# A nanobody against the ribosomal silencing factor RsfS

A tryptophan on one strand of the bacterial protein RsfS is the landmark of this site, which also takes in neighboring strands, loops and short helices. The binder is a nanobody (VHH), numbered sequentially along its chain. All structures and binding outcomes here are computational predictions, not experimental measurements.

Target sequence: MNLTLRDTLAVIAEAVSDKKGTEPVFLDLRGVVDYLDVICITSGETSLQNRAVADRVVERLKNCDIIPLSLQGYEDGSWILLDYGAFVVHVMLPELRSFYRLEELWSEGRLITV

Starting nanobody: QVQLQESGGGLVQAGGSLRLSCKASGIILSDYVMTWYRQAPGKERELVALIMIRRYYNTVDSVKGRFTISRDNVQNTVYLEMNNLKPEDTAVYYCNALSLENFPEYWGQGTQVTVSS

Predicted structure:
């Protein structure tokens, strides 16, 4: 099954919403850097919620035959990174998200409305 | 015992270049989020560049196009290549390693970069 990038991001956005993840941001980096097409950043209020968001994203993308290359930070749950190669998903507690300011680091990326 | 050791700082004229190194022992750097911070006198410590686990990386706008962060997994070392240096880049530069798995955070002792006009 081959999904477009837009369709893939829609699956992610729905999965995040299903588990009440907050403030999802999708930054389009194509033409800006050569190592990544999209960075997705979202938050949960607790480590438990972060794991639930990550689980749903992995589950929903697996149903589309899209499997992550790696998953890091899951056991702790404060900052989970799902690496799919062409795109990544960060699920972060709000305080860590505010401290590292990933959106500012990749500020040259274009916001995608999903 | 985990140690991060910065080196490569010094005095340089404006427009010049330096390469900072952060060599690690006691950890494998590729398992960590690696960050360079700097702190000028009387200012707060600020993030300069970050390299995520695996290979993706970026720098803040104020140094974009002039600084490059990279990692050598064989040497277990992170670099900050600094080009076209300006007096406002004068600061102590710190290397930081963060694990997402259990959040130990390690800091180097810093290396001084001084850019003369």

At the start, the binder's CDR3 gathers around that tryptophan, target W79, while CDR2 stretches from target Q72 and D83 across to Y35, L105 and W106. All changes are made in the binder, each on the best design so far.

## The two binder loops

Trial 1 is Y57P, in CDR2, where the tyrosine rests against target Y35 and hydrogen-bonds to it through the backbone. The change is disfavored by the calculation. Proline keeps the hydrogen bond but not the side-chain contact, and binder R54 loses its salt bridge to target D83. Either loss could contribute.

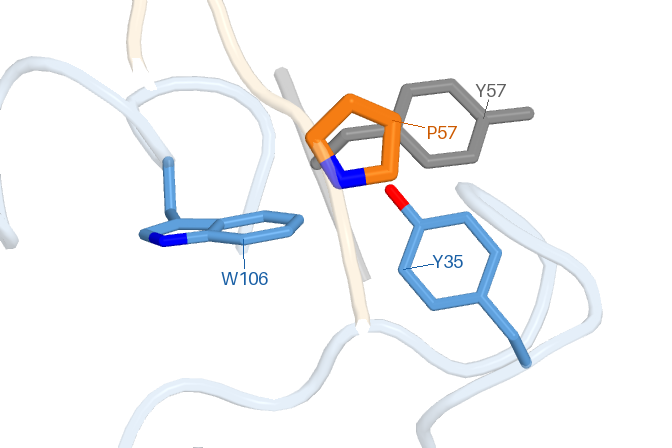
Y57P beside target Y35 and W106, with the old side chain in gray, the new one in orange and target residues in blue. The close-ups each come from a single predicted structure, whose polar contacts are dashed; a bond that most other predictions lack is treated as absent in the text.

Trial 2 combines Y57W+L100M+E101L. Besides Y57 at target Y35, it replaces CDR3's L100, which leans on target W79, and E101, which hydrogen-bonds to the backbone of target G73. The design underperforms in silico. Methionine reaches target Q72 as well as W79, but tryptophan loses the packing against Y35 and leucine cannot make the bond to G73. The cost cannot be assigned to any one change.

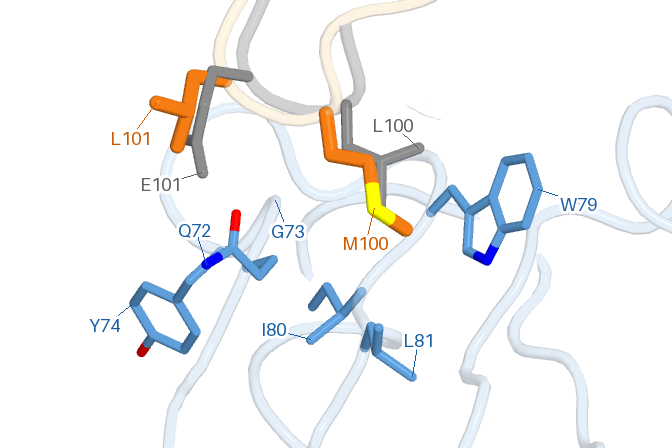
L100M and E101L near target Q72, G73, Y74 and W79.

Trial 3, P104R, replaces a CDR3 proline with no stable contact to the target. Predicted affinity rises sharply, and R104 is carried forward. The arginine makes no stable contact either, and the only addition is binder R54 settling against target D83. The contacts do not explain so large a gain; removing proline may let CDR3 take a more suitable shape.

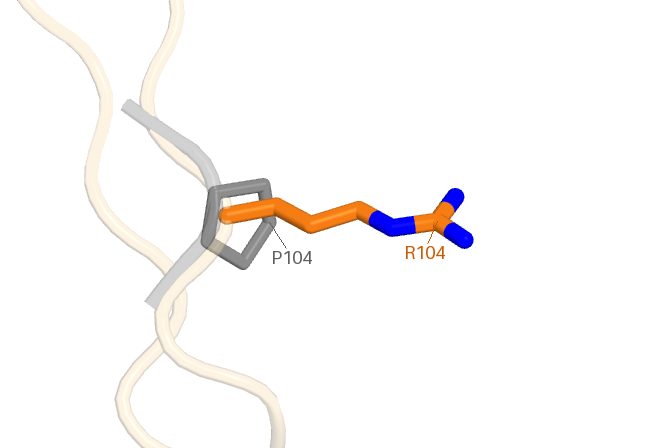
P104R, with no target residue close enough to be drawn.

Trial 4, Y57S, puts a small polar side chain in place of the ring lying against target Y35. It is computed to be unfavorable. Only the backbone hydrogen bond remains, and binder R55 takes over from R54 at target D83. Serine probably offers Y35 too little surface.

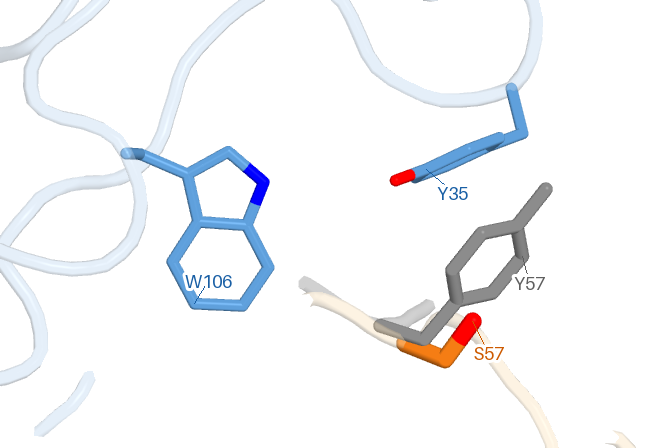
Y57S next to target Y35 and W106.

Trial 5 is L100Y, at the binder leucine touching target W79. The change is predicted to be severely damaging. Tyrosine lies against target Q72 and G73 instead of W79, and contacts farther away lapse, including binder L50 with target Y100. The larger, rigid ring may not fit the leucine's place.

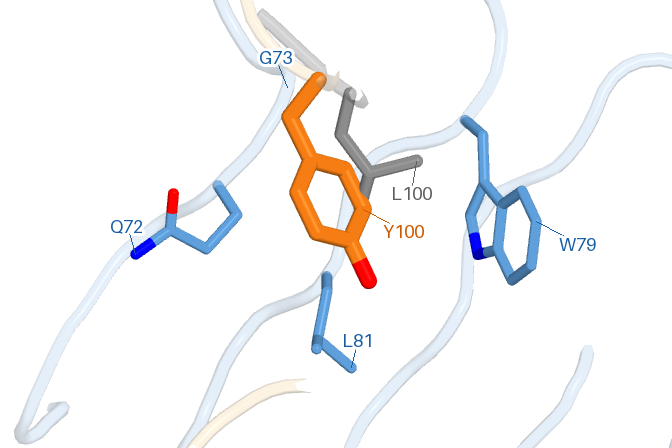
L100Y among target Q72, G73, W79 and L81.

## The hydrophobic face and its rim

Trial 6 is Y56L. This CDR2 tyrosine sits among target Y35, L36, V88, H90 and W106, with a hydrogen bond to H90. Leucine is predicted to be tolerated, with no clear gain, so Y56 stays. The leucine gives up H90 and W106 but retains the others and adds target L81. Hydrophobic coverage appears able to compensate for the missing hydrogen bond.

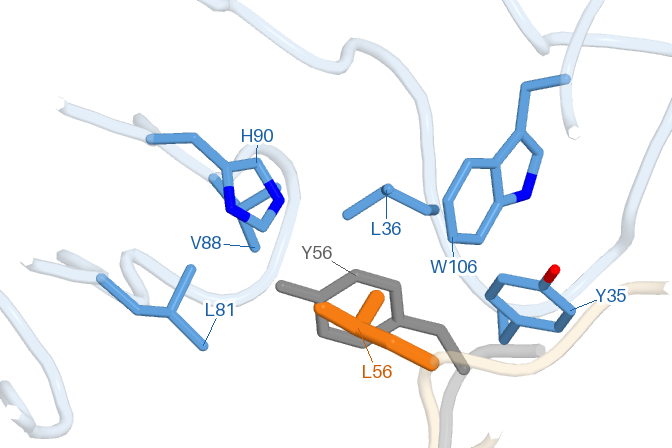
Y56L surrounded by target Y35, L36, L81, V88, H90 and W106.

Trial 7, F103M, alters a CDR3 ring that touches target D76, S78, W79 and L96. It outperforms the best design so far in silico and is kept. Methionine contacts only S78 and L96, while binder L98 gains contact with target Y100. A flexible side chain may leave its neighbor more room to settle.

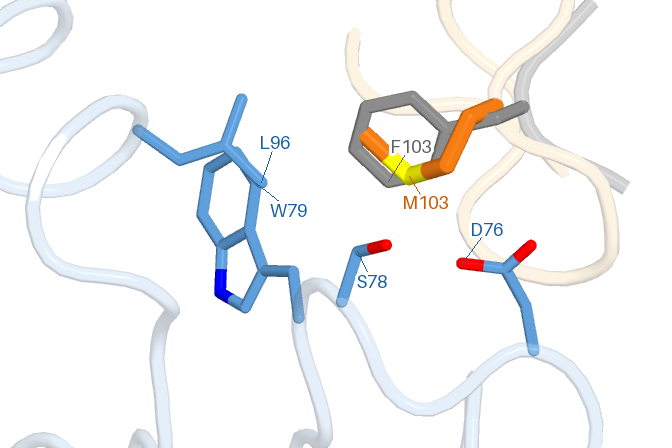
F103M beside target D76, S78, W79 and L96.

## CDR2 along target Y35, L105 and W106

Trial 8 makes Y56S+Y57P+N58G. The tyrosines cover the patch around target Y35, while N58 lies against target L105 and W106 and hydrogen-bonds to the L105 backbone. Predicted affinity holds about level, and the set is not adopted. Serine touches only Y35 and W106, and glycine makes little contact. However, backbone hydrogen bonds appear from binder P57, T59 and D61 to target W106, L105 and E104, respectively, and may offset the lost packing.

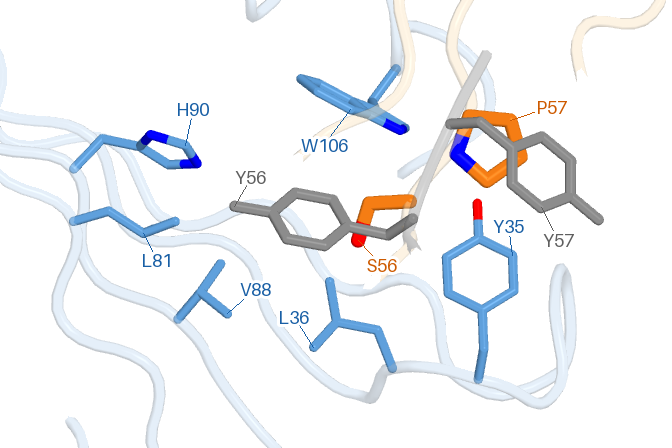
Y56S and Y57P near target Y35, L36, V88, H90 and W106.

Trial 9 takes N58G alone, removing the side chain that meets target L105 and W106. The calculation neither favors nor disfavors it, and N58 stays. Glycine hardly reaches either residue, but binder Y57 and T59 gain backbone hydrogen bonds to target W106 and L105. This looks like an even trade of side-chain contact for backbone pairing.

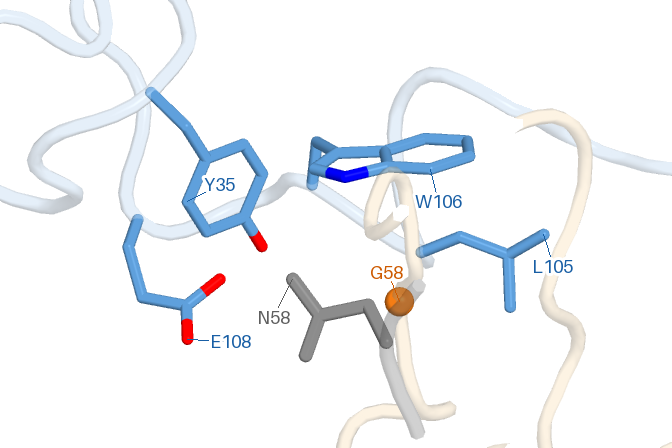
N58G alongside target Y35, L105, W106 and E108.

Trial 10 returns to Y57P, now with binder R104 and M103 present, again replacing the tyrosine that touches and hydrogen-bonds to target Y35. Predicted affinity falls. This time proline keeps the packing but loses the hydrogen bond, and the salt bridge from binder R54 to target D83 breaks again. Proline's restricted backbone may be hard for the otherwise unchanged CDR2 to accommodate.

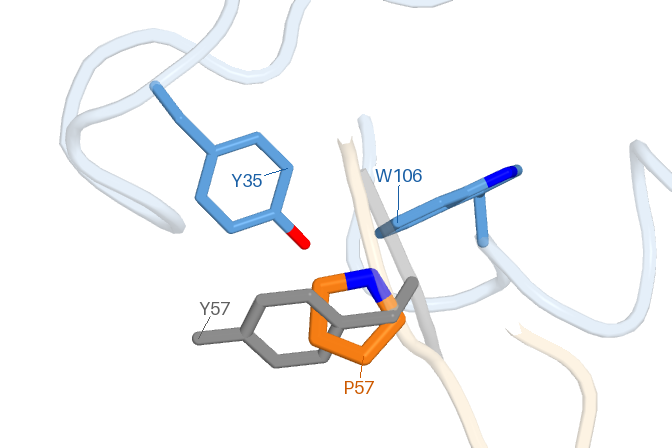
Y57P beside target Y35 and W106.

Trial 11, N58K, lengthens and charges the side chain beside target L105 and W106. It is disfavored by the calculation. Lysine preserves the asparagine's contacts and adds a salt bridge to target E108, but binder L47 and L50 leave target L105, and binder Y37 leaves target F99. An ion pair at the rim probably does not repay that hydrophobic loss.

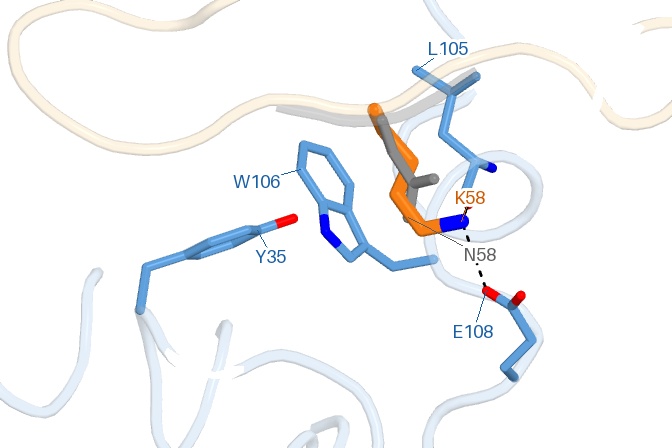
N58K near target Y35, L105, W106 and E108.

Trial 12 is Y57I, a branched aliphatic replacement for the ring against target Y35. It underperforms by a wide margin in silico. Isoleucine only grazes Y35 and loses the backbone hydrogen bond, while binder Y56 disengages from target H90. Branching close to the backbone may distort this stretch, so hydrophobicity alone seems insufficient.

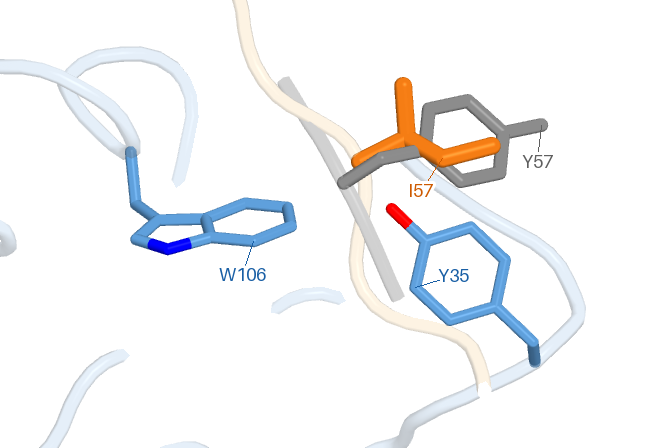
Y57I next to target Y35 and W106.

## Around target W79 and Q72

Trial 13, L100S, shortens the binder leucine resting on target W79. Predicted affinity falls steeply. Serine merely brushes W79 and its surroundings, and binder L50 again loses target Y100. Taken with L100Y, this suggests that the position needs a nonpolar side chain of about leucine's size.

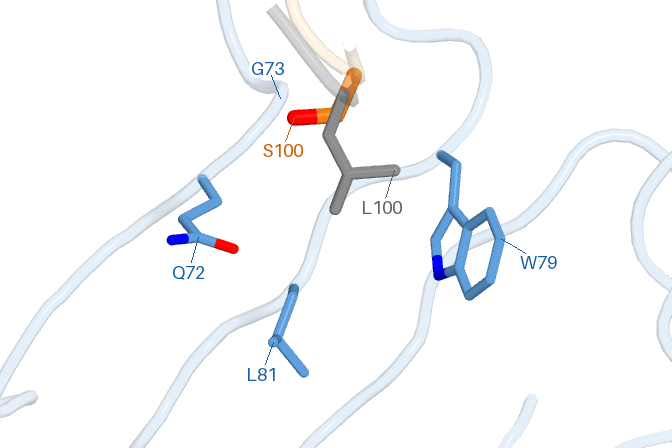
L100S among target Q72, G73, W79 and L81.

Trial 14 is I53E, at a CDR2 isoleucine lying against target Q72. It is computed to be strongly unfavorable. Glutamate hydrogen-bonds to Q72 in place of that packing. The bond probably cannot pay for drawing a charge out of water, especially with the acidic target D83 in the vicinity.

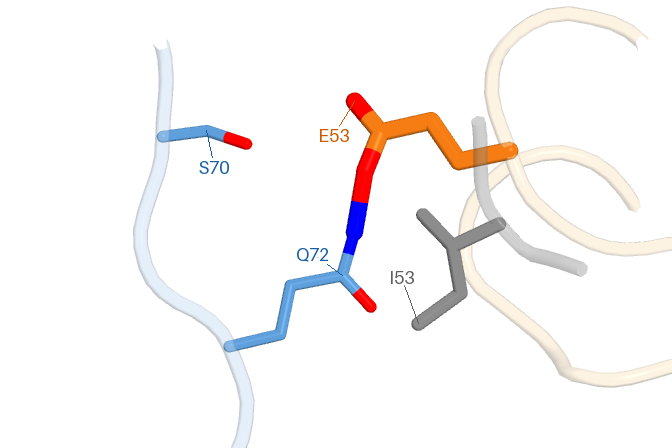
I53E beside target S70 and Q72.

Trial 15, L98S, changes the CDR3 leucine spanning target W79 and Y100. The calculation heavily disfavors it. Serine hydrogen-bonds to target Y100 but no longer packs against either ring, and binder L50, R54 and Y56 also lose contacts. Nonpolar bulk between these aromatics seems to matter more than a polar bond.

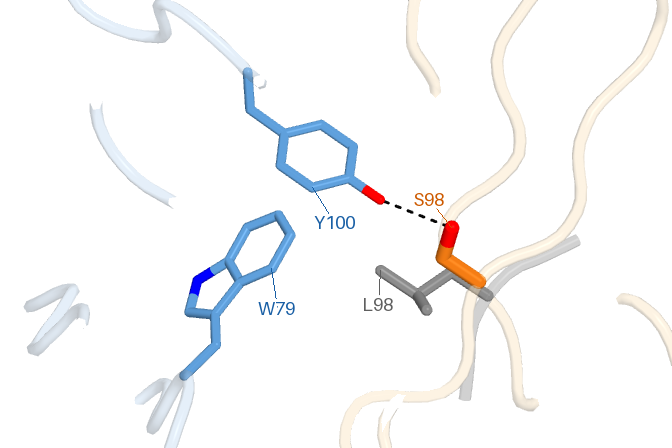
L98S with target W79 and Y100.

## From target D83 to W106

Trial 16 combines R54T+Y56S+Y57K. R54 forms a salt bridge with target D83 and a hydrogen bond to the backbone of target G85, and the tyrosines cover the Y35 patch. The combination is predicted to be damaging. Threonine touches target L81 and D83 without those polar bonds, serine retains only W106, and lysine keeps just the backbone bond to Y35. These losses plausibly add up, though their shares are unknown.

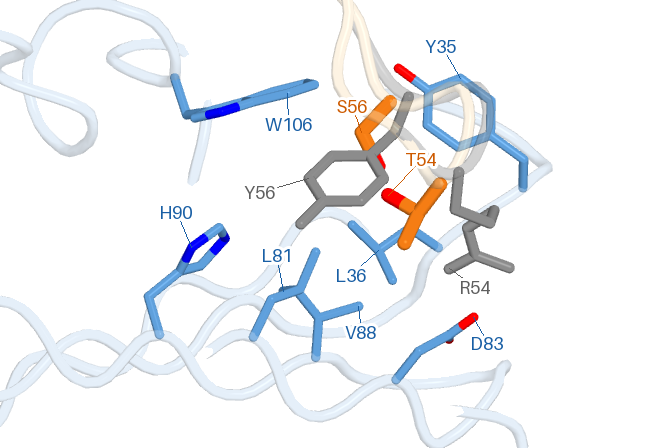
R54T and Y56S near target Y35, L36, D83, V88, H90 and W106.

Trial 17 is R55G+Y57P+N58G. R55 makes only glancing contact with target Y35, Y57 rests against it, and N58 meets target L105 and W106. The set is predicted to be advantageous and is carried forward. Neither glycine makes much contact, but proline touches Y35 and gains a backbone hydrogen bond to W106. Binder M52 now reaches target W106, Y56 reaches target I39, and R54 bonds to the Y35 backbone. Since Y57P alone is computed to be unfavorable and N58G neutral, the glycines may give the loop freedom to accommodate proline. R55G is not tested separately.

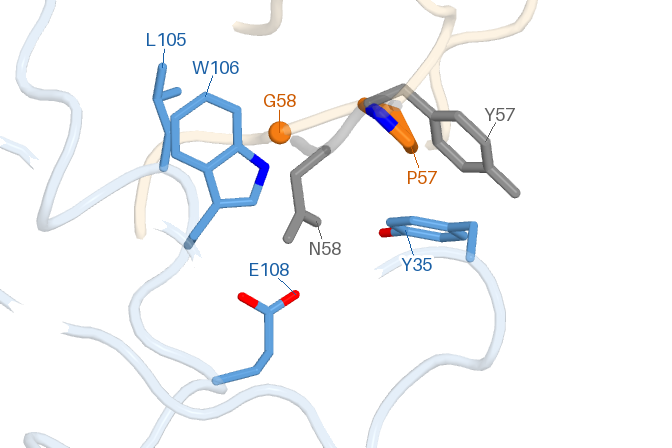
Y57P and N58G alongside target Y35, L105, W106 and E108.

Trial 18 introduces L50F+Y56W+N102F. Binder L50 touches target L105 and W106, Y56 fills the patch from target Y35 to H90, and N102 lightly touches target D76. Predicted affinity falls a long way. F50 adds target L102, but W56 loses target I39, H90 and W106, F102 gains nothing, and binder R54 loses its hydrogen bonds to the target backbone. The added bulk may crowd the interface, although no single change is isolated.

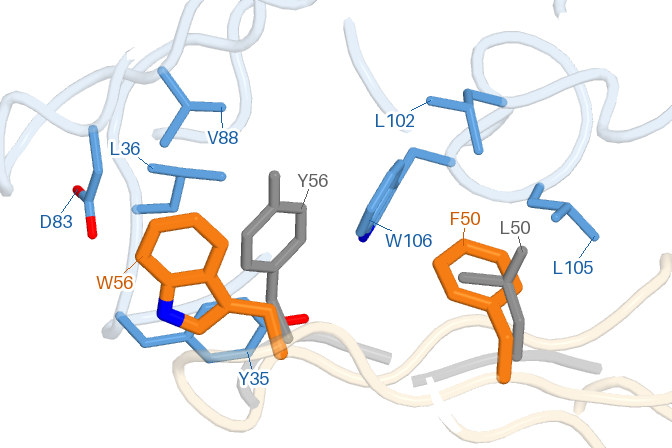
L50F and Y56W among target Y35, L36, V88, L102, L105 and W106.

## What RsfS wants from a binder

The best design overall comes from trial 17 and carries R55G+Y57P+N58G+F103M+P104R. It far outperforms the starting nanobody in silico, with a confidently modelled interface.

Final nanobody: QVQLQESGGGLVQAGGSLRLSCKASGIILSDYVMTWYRQAPGKERELVALIMIRGYPGTVDSVKGRFTISRDNVQNTVYLEMNNLKPEDTAVYYCNALSLENMREYWGQGTQVTVSS

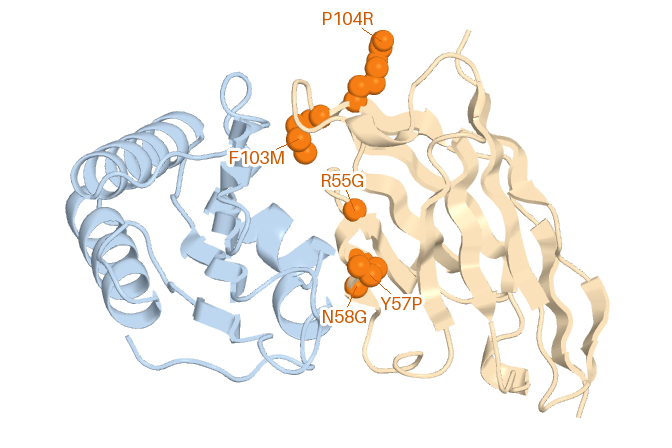
The final complex, with the target in pale blue, the binder in pale orange and side chains that differ from the start as orange spheres.

The predictions favor medium-sized nonpolar side chains around target W79, Y100 and Q72, supplied by binder L98, L100 and I53. They also favor methionine over phenylalanine at binder 103, and arginine over proline at 104 despite its lack of direct contact.

In CDR2, the modelled interface rests on L50 and M52 against target W106, R54 paired with target D83, and Y56 in the hydrophobic patch around target L36 and V88, where leucine does about as well. Tyrosine is preferred at binder 57 while its neighbors are unchanged. Proline is favored there together with glycines at 55 and 58, an arrangement with backbone hydrogen bonds to target L105 and W106.

The calculations argue against polar replacements at binder 53, 98 and 100, tyrosine at 100, isoleucine at 57, and adding aromatic bulk at 50, 56 and 102 together. They also disfavor gaining a hydrogen bond or salt bridge at the expense of the hydrophobic packing around target W79, Y100 and L105.